The starting design is a 90-residue minibinder modelled against soybean 3-deoxy-8-phosphooctulonate synthase. Every structure and outcome here comes from computation, not measurement.

Target: MDPSAALLFNHLKGADPFFLLAGPNVIESEEHILRMAKNIKTIASEVGIPLVFKSSFDKANRTSSKSFRGPGMVEGLKILEKVKIAYDIPIVTDVHESIQCEAVGRVADIIQIPAFLCRQTDLLVAAAKTGKIINIKKGQFCAPSVMTNSAEKVRLAGNPNVMVCERGTMFGYSELVATILRFSVRE

Starting binder: DDRFVVVPVRDLEAIRGEDVAIAVEVDLDPDEQRLRLRVPPVNFDPRRVVLAVTIPADVDGDDLDDLAGDGRLWRKVRRLYRALRRLLRQ

The predicted pose of the binder on its target:
């Protein structure tokens, strides 16, 4: 377990009223990322909330296989590390395969599990073994209780610094959507 | 279509104990002029329904006020949204 991960985790849990996970959805270039990180840091400071800078080195779920997906892991991690050093802010990025987790863990403070992979045991365990904070994005096709199982996989792998990202249940993909109200079921 | 299942409140409580953190997630796409904010419910109660709102970049400030209350959380969300919208337009 990484002691600095536990300190950051507790800091984020104490954020009032929330903390911010923000950034461009994909790394487009070093210049773009540094500019966005600087501006977003300024905004977060003005609003008075902690920031974790978020960007993906590979947006693996793009519509077309020919669409720009990012600079790849090696170059993306170099760029994210520059942001971390230049602006002294925590970094979060996605992993897509278990083999990526060790390299990502050397740079990122939070390793994020993509929503479509939120139940993938080998990925969750590999991410957990880095000792970093693990953020599991709930698939919108899943009930919230599914995330109990995913978080437990991380904990059983020896990493207590796990959070889950509730994103609602989604029926419209190009629309403004309020998540469906849920009712308790009597037992 | 049964792709989605109503979850009993007890299952929701199992994942929201001491490990729940409150975060606002923002995705920026300057090329498509898109801003997505994801905000958890204003008054979190694990036995009630969770609301997550995705706010497109073209949402008017007045429309944002219609979606939100007057609490401290939503005042900060509105400040954040307006500042990020300005950044996206640059």
């Amino acid at each position: 377990m990484d002691p600095s991960a536990a300190l950051l985790f507790n800091h984020l849990k104490g954020a009032d009223p929330f903390f911010l996970l923000a950034g461009p959805n994909v790394i487009e270039s070093e210049e773009h990322i540094l500019r966005m990180a600087k501006n977003i840091k300024t905004i977060a400071s003005e609003v008075g909330i902690p920031l974790v800078f978020k960007s993906s080195f590979d947006k693996a779920n793009r519509t077309s296989s020919k669409s720009f997906r990012g600079p790849g892991m090696v170059e993306g991690l170099k760029i994210l590390e520059k942001v971390k050093i230049a602006y002294d802010i925590p970094i979060v990025t996605d992993v897509h395969e278990s083999i990526q987790c060790e390299a990502v863990g050397r740079v990122a403070d939070i390793i994020q599990i993509p929503a479509f992979l939120c139940r993938q045991t080998d990925l969750l365990v590999a991410a957990a073994k880095t000792g970093k904070i693990i953020n599991i994005k709930k698939g919108q096709f899943c009930a919230p209780s599914v995330m109990t199982n995913s978080a437990e996989k991380v904990r059983l792998a020896g990493n207590p610094n796990v959070m889950v990202c509730e994103r609602g249940t989604m029926f419209g993909y190009s629309e403004l959507v309020a998540t469906i109200l849920r009712f308790s079921v009597r037992e | 279509d049964d792709r989605f299942v109503v979850v009993p409140v007890r299952d929701l409580e199992a994942i929201r104990g001491e490990d729940v953190a409150i975060a606002v997630e923002v995705d920026l796409d300057p090329d498509e002029q898109r801003l997505r904010l994801r905000v958890p419910p204003v008054n979190f109660d694990p036995r009630r329904v969770v609301l997550a709102v995705t706010i497109p970049a073209d949402v008017d400030g007045d429309d944002l006020d219609d979606l939100a209350g007057d609490g401290r959380l939503w005042r900060k969300v509105r400040r954040l949204y307006r500042a990020l919208r300005r950044l996206l337009r640059q």

The binder lays its first strand alongside a target strand, with I22, V24, V26 and L28 making backbone hydrogen bonds along target F19 to N25. Binder E25 and D27 both form salt bridges with target K54. The binder's third helix covers a largely hydrophobic surface running from target P17 and F18 to M36, I40 and I43.

Each step edits the incumbent, the best design so far, and is judged against it. Edits always refer to the binder.

## Step 1: The first strand

Q: What happens with V24W/D27Y?

A: Predicted binding is weaker. In the incumbent, V24 rests against target F18 within the paired strands, and D27 pairs with target K54. The variant has no reliable pose, so its contacts are unknown. Tryptophan may be too bulky, and tyrosine cannot form the salt bridge, but the two effects cannot be separated.

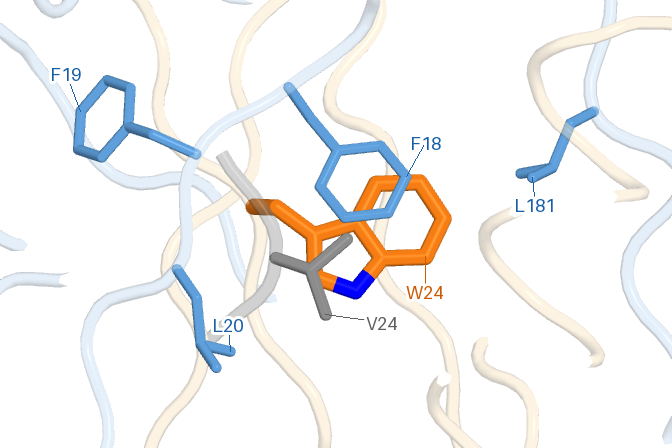
V24W near target F18, F19 and L20, with the old side chain in gray, the new one in orange and target residues in blue. Throughout, dashed lines are the polar contacts of just the one model drawn; the text counts only contacts that most of the models share.

## Step 2: Strand end and loop

Q: How does L28N/V49I fare?

A: The pair is predicted to diminish binding. L28 hydrogen-bonds through its backbone to target G23 and N25 and nestles against G23 and M36, while V49, in a loop, has no consistent contact. The variant finds no convincing placement. A polar asparagine at a greasy site is the likelier culprit.

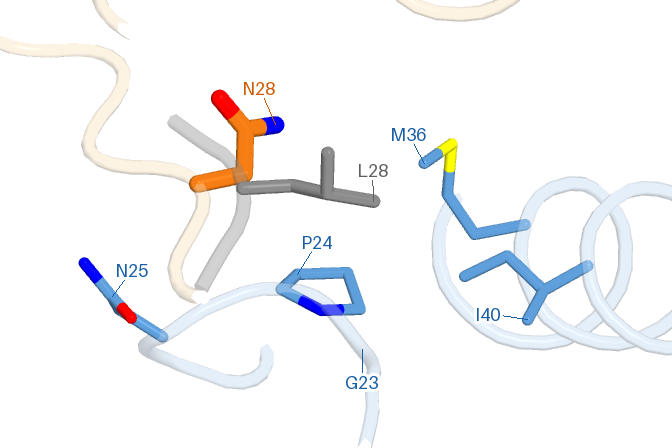
L28N beside target G23, N25, M36 and I40.

## Step 3: Positions 19 and 28

Q: What does D19Q/L28Y do?

A: The predicted effect is negative. Loop residue D19 has no lasting hold on the target, so suspicion again falls on the loss of L28. Tyrosine offers plenty of nonpolar surface, but its rigid ring may fit poorly beside target G23 and M36. No dependable pose is available to check this.

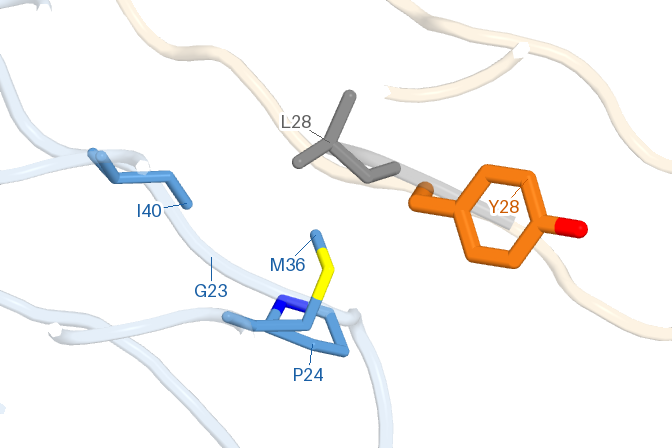
L28Y with target G23, P24, M36 and I40.

## Step 4: Two aspartates

Q: What comes of D27L/D29Q?

A: Binding is predicted to weaken. D27 loses the charge that pairs with target K54, and D29, in the following loop, only grazes target N25 to begin with. The variant's position is uncertain. Both replacements of D27 come in losing pairs, which suggests that its salt bridge matters.

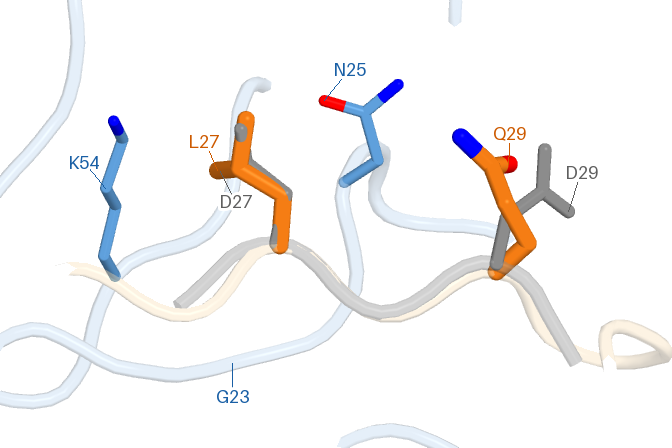
D27L/D29Q near target G23, N25 and K54.

## Step 5: Loop and third helix

Q: How about A52Q/L87T?

A: These edits are predicted to diminish binding. Loop residue A52 lies against target R167, and L87 reaches from the third helix to target M36, N39, I40 and I43. No clear pose emerges. A shorter, more polar threonine would probably cover that patch less well, though the glutamine may also contribute.

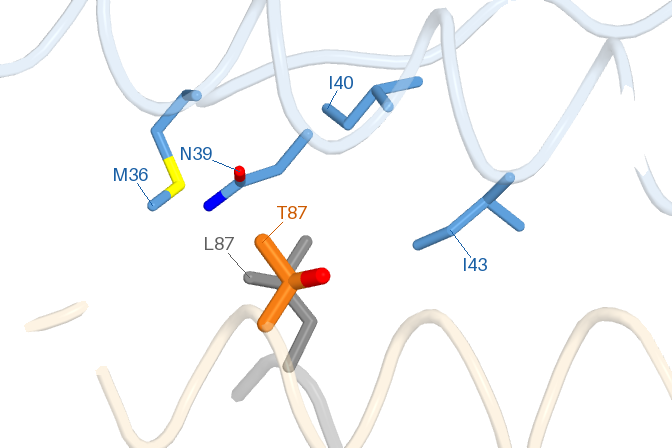
L87T facing target M36, N39, I40 and I43.

## Step 6: Near the N-terminus

Q: What is the effect of F4R/R10E?

A: Predicted binding is essentially unchanged, and the incumbent stays. F4, in a loop, leans on target Q140, while R10 in the first helix just brushes target E187. The pose moves, and neither new residue keeps a regular contact, so the old ones seem dispensable.

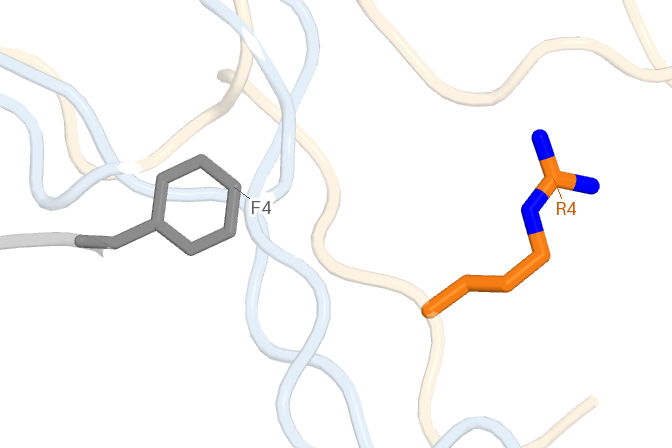
F4R, with the old binder laid onto the new pose and no target residue close enough to draw.

## Step 7: Strand and helix together

Q: Where does E25L/L80Y lead?

A: Predicted binding is much weaker. E25 lies against target L21 and pairs with K54, while L80 in the third helix sits on target F18 and L20. The variant cannot be placed reliably. Removing a salt bridge while crowding a hydrophobic contact could explain the size of the loss.

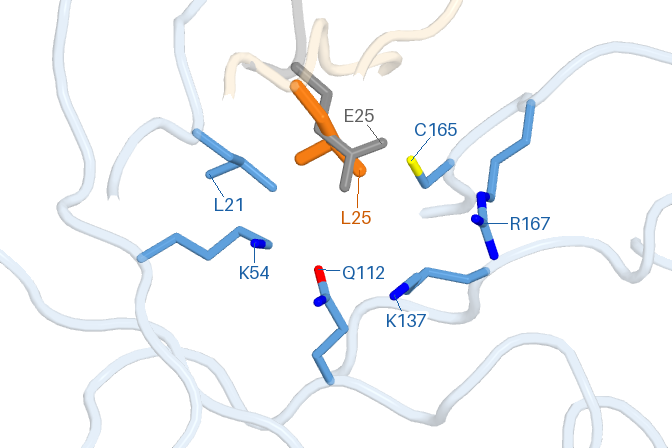
E25L among target L21, K54, Q112, K137 and R167.

## Step 8: Along the third helix

Q: What follows from L80H/L84F?

A: The predicted effect is strongly negative, again without a trustworthy pose. Histidine puts a polar ring where L80 meets target F18 and L20, and phenylalanine adds bulk where L84 lightly touches target I40 and I43. Both rings tried at position 80 accompany large losses, hinting that leucine's shape suits it, though neither is tested alone.

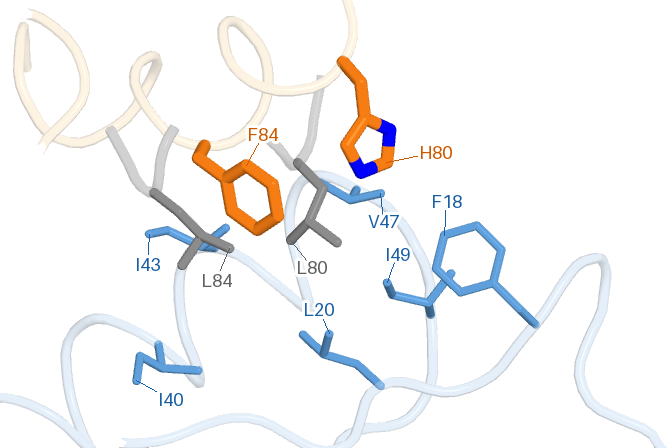
L80H/L84F near target F18, L20, I40 and I43, with the variant laid onto the earlier design's pose.

## Step 9: Positions 28 and 83

Q: What does L28Q/A83F bring?

A: It is predicted to diminish binding sharply. Glutamine makes the contact with target M36 polar, and phenylalanine goes where the small A83 lets the third helix approach target I43. With no credible pose, a clash there is only an inference. Asparagine, tyrosine and glutamine at position 28 all appear in losing pairs.

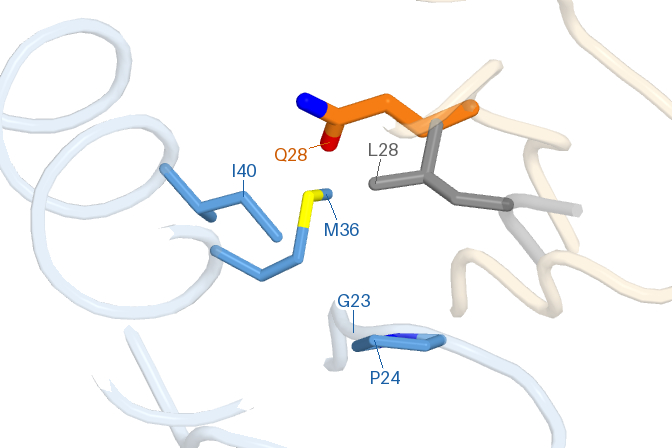
L28Q next to target G23, P24, M36 and I40.

## Step 10: The long loop

Q: What happens with A52P/I55S?

A: Predicted binding is stronger, and this variant becomes the incumbent. The pose shifts, P52 gives up the contact A52 made with target R167, and position 55 has no consistent contact before or after. These contacts do not explain the gain. Proline's rigidity or serine's polarity may favor a different loop shape.

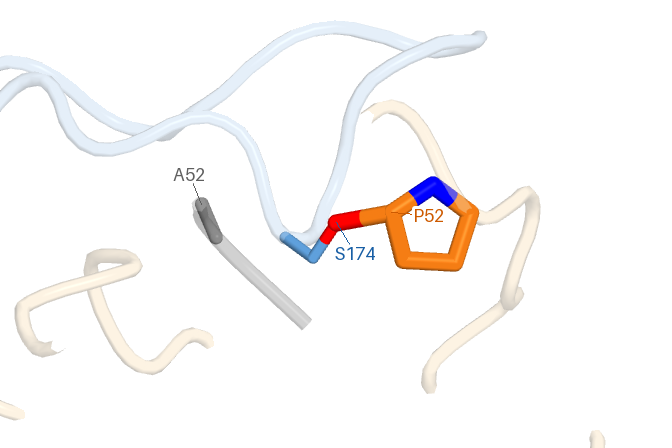
A52P near target S174, with the old binder laid onto the new pose.

## Step 11: Two valines

Q: How does V24A/V42Y do?

A: The predicted effect is negative. Alanine trims the side chain that meets target F18, while V42 in the second strand has no stable contact in the incumbent. The variant's pose is unresolved. Since both larger and smaller residues at position 24 come with losses, valine's size and preference for strands may matter.

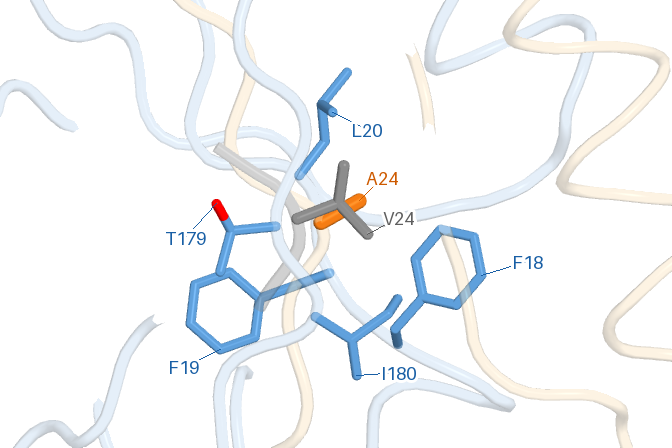
V24A close to target F18, F19 and L20.

## Step 12: Two lysines

Q: What is the result of E25K/R38K?

A: Predicted binding is weaker. In this incumbent, E25 forms salt bridges with target K54 and R167. Lysine keeps the contact with target L21 but loses both bridges and sits near target K137, a like charge. In the second strand, K38 remains near the positive target R167 without the packing R38 provided. The pose also shifts, and binder R79 leaves target V47. The charge reversal is the most plausible cause.

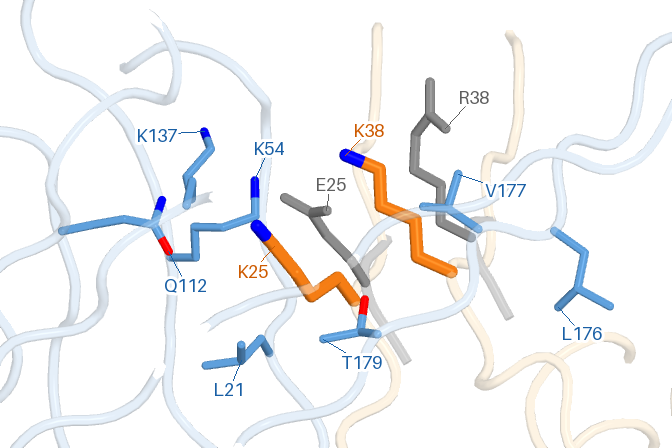
E25K among target L21, K54, Q112 and K137.

## Step 13: Positions 4 and 79

Q: What about F4D/R79H?

A: The predicted effect is neutral, so neither edit is kept. Position 4 now makes no regular contact as either residue. On the third helix, H79 retains the contact with target V47 and trades a hydrogen bond to the target E46 backbone for packing against that residue. As the pose adjusts, binder K76 loses its hydrogen bond to target G48. These bonds appear expendable or compensated.

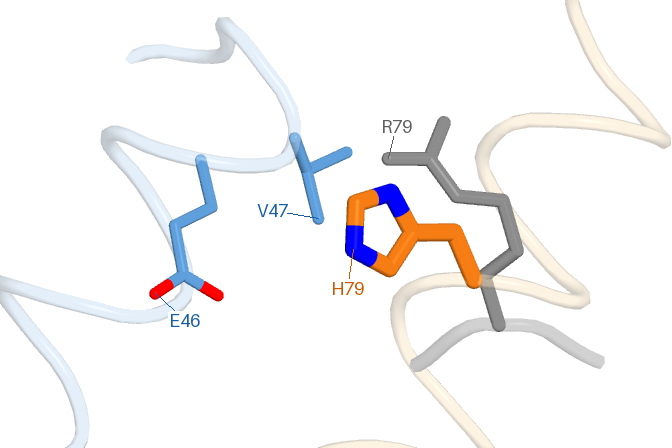
R79H beside target E46 and V47.

## Step 14: Moving an arginine

Q: What does L37R/R72S do?

A: Binding is predicted to be far weaker, and no reliable pose remains. Serine cannot maintain the salt bridge between R72, on the third helix, and target D16. L37 in the second strand has no persistent target contact, but a charge there could disturb the binder's own fold. Either edit could be responsible.

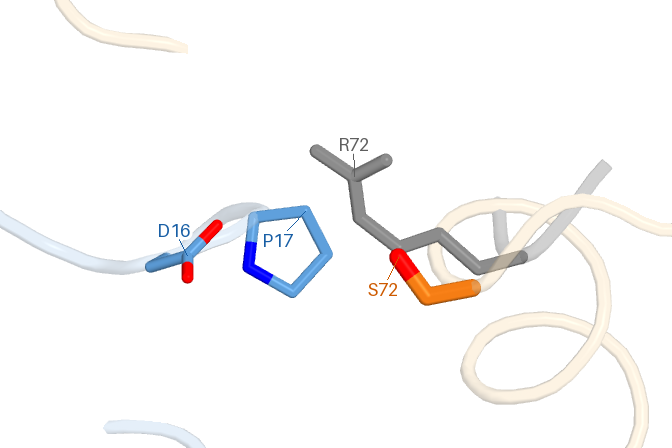
R72S near target D16 and P17.

## Step 15: Two prolines

Q: What comes of P40A/P56Y?

A: The pair is predicted to boost binding greatly and becomes the incumbent. Neither proline has a consistent target contact. In the shifted pose, loop residue Y56 lies against target R167 and G168, and A40 in the second strand grazes target C165 and E166.

Elsewhere, binder R16 gains a hydrogen bond to the target A15 backbone and a salt bridge with target D16. Binder V24 adds a contact with target L20, while binder D19 stops packing against target K13. Tyrosine supplies a broad surface, and removing prolines may free the backbone to settle, but neither edit can claim the gain alone.

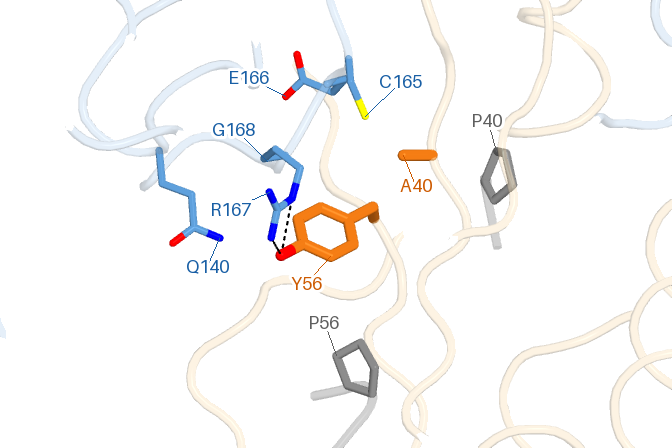
P40A/P56Y near target C165, E166, R167 and G168, with the old binder laid onto the new pose.

## What the target wants

The best design carries P40A/A52P/I55S/P56Y. Its predicted binding is far stronger than the starting design's, and its modelled interface is confident.

Final binder: DDRFVVVPVRDLEAIRGEDVAIAVEVDLDPDEQRLRLRVAPVNFDPRRVVLPVTSYADVDGDDLDDLAGDGRLWRKVRRLYRALRRLLRQ

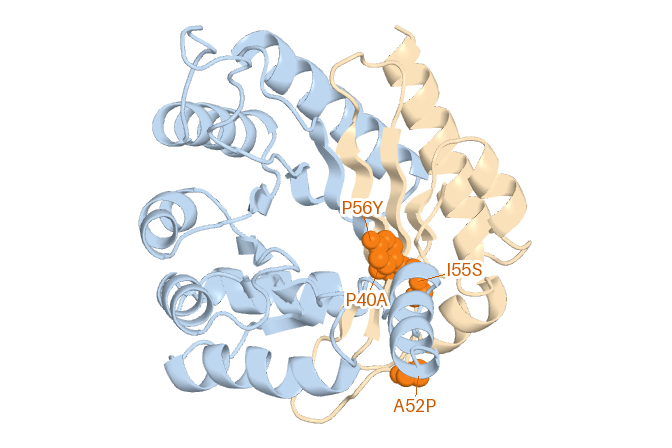
The whole final complex, with the target in pale blue, the binder in pale orange and side chains that differ from the start as orange spheres.

The predictions favor preserving the strand pairing along target F19 to N25, with valine at binder position 24 and leucine at 28. They favor acids at 25 and 27 for target K54, and probably arginine at 72 for target D16. On the third helix, L80, a small A83 and L87 suit the hydrophobic surface around target F18, L20, M36 and I43.

The final model also pairs the backbone of binder P41 and N43 with target E166 and V164. Binder F44 nestles against target F9, L12, F19 and M163, and the aromatic Y56 covers target R167 and G168. All the retained edits lie in this second strand and its following loop, whereas positions 4, 10 and 79 appear tolerant.

Because edits come in pairs, advice on single positions is an inference. With that caveat, the predictions favor avoiding rings at 24, 28, 80 and 83, polar replacements for the interface leucines, and positive charge at 25.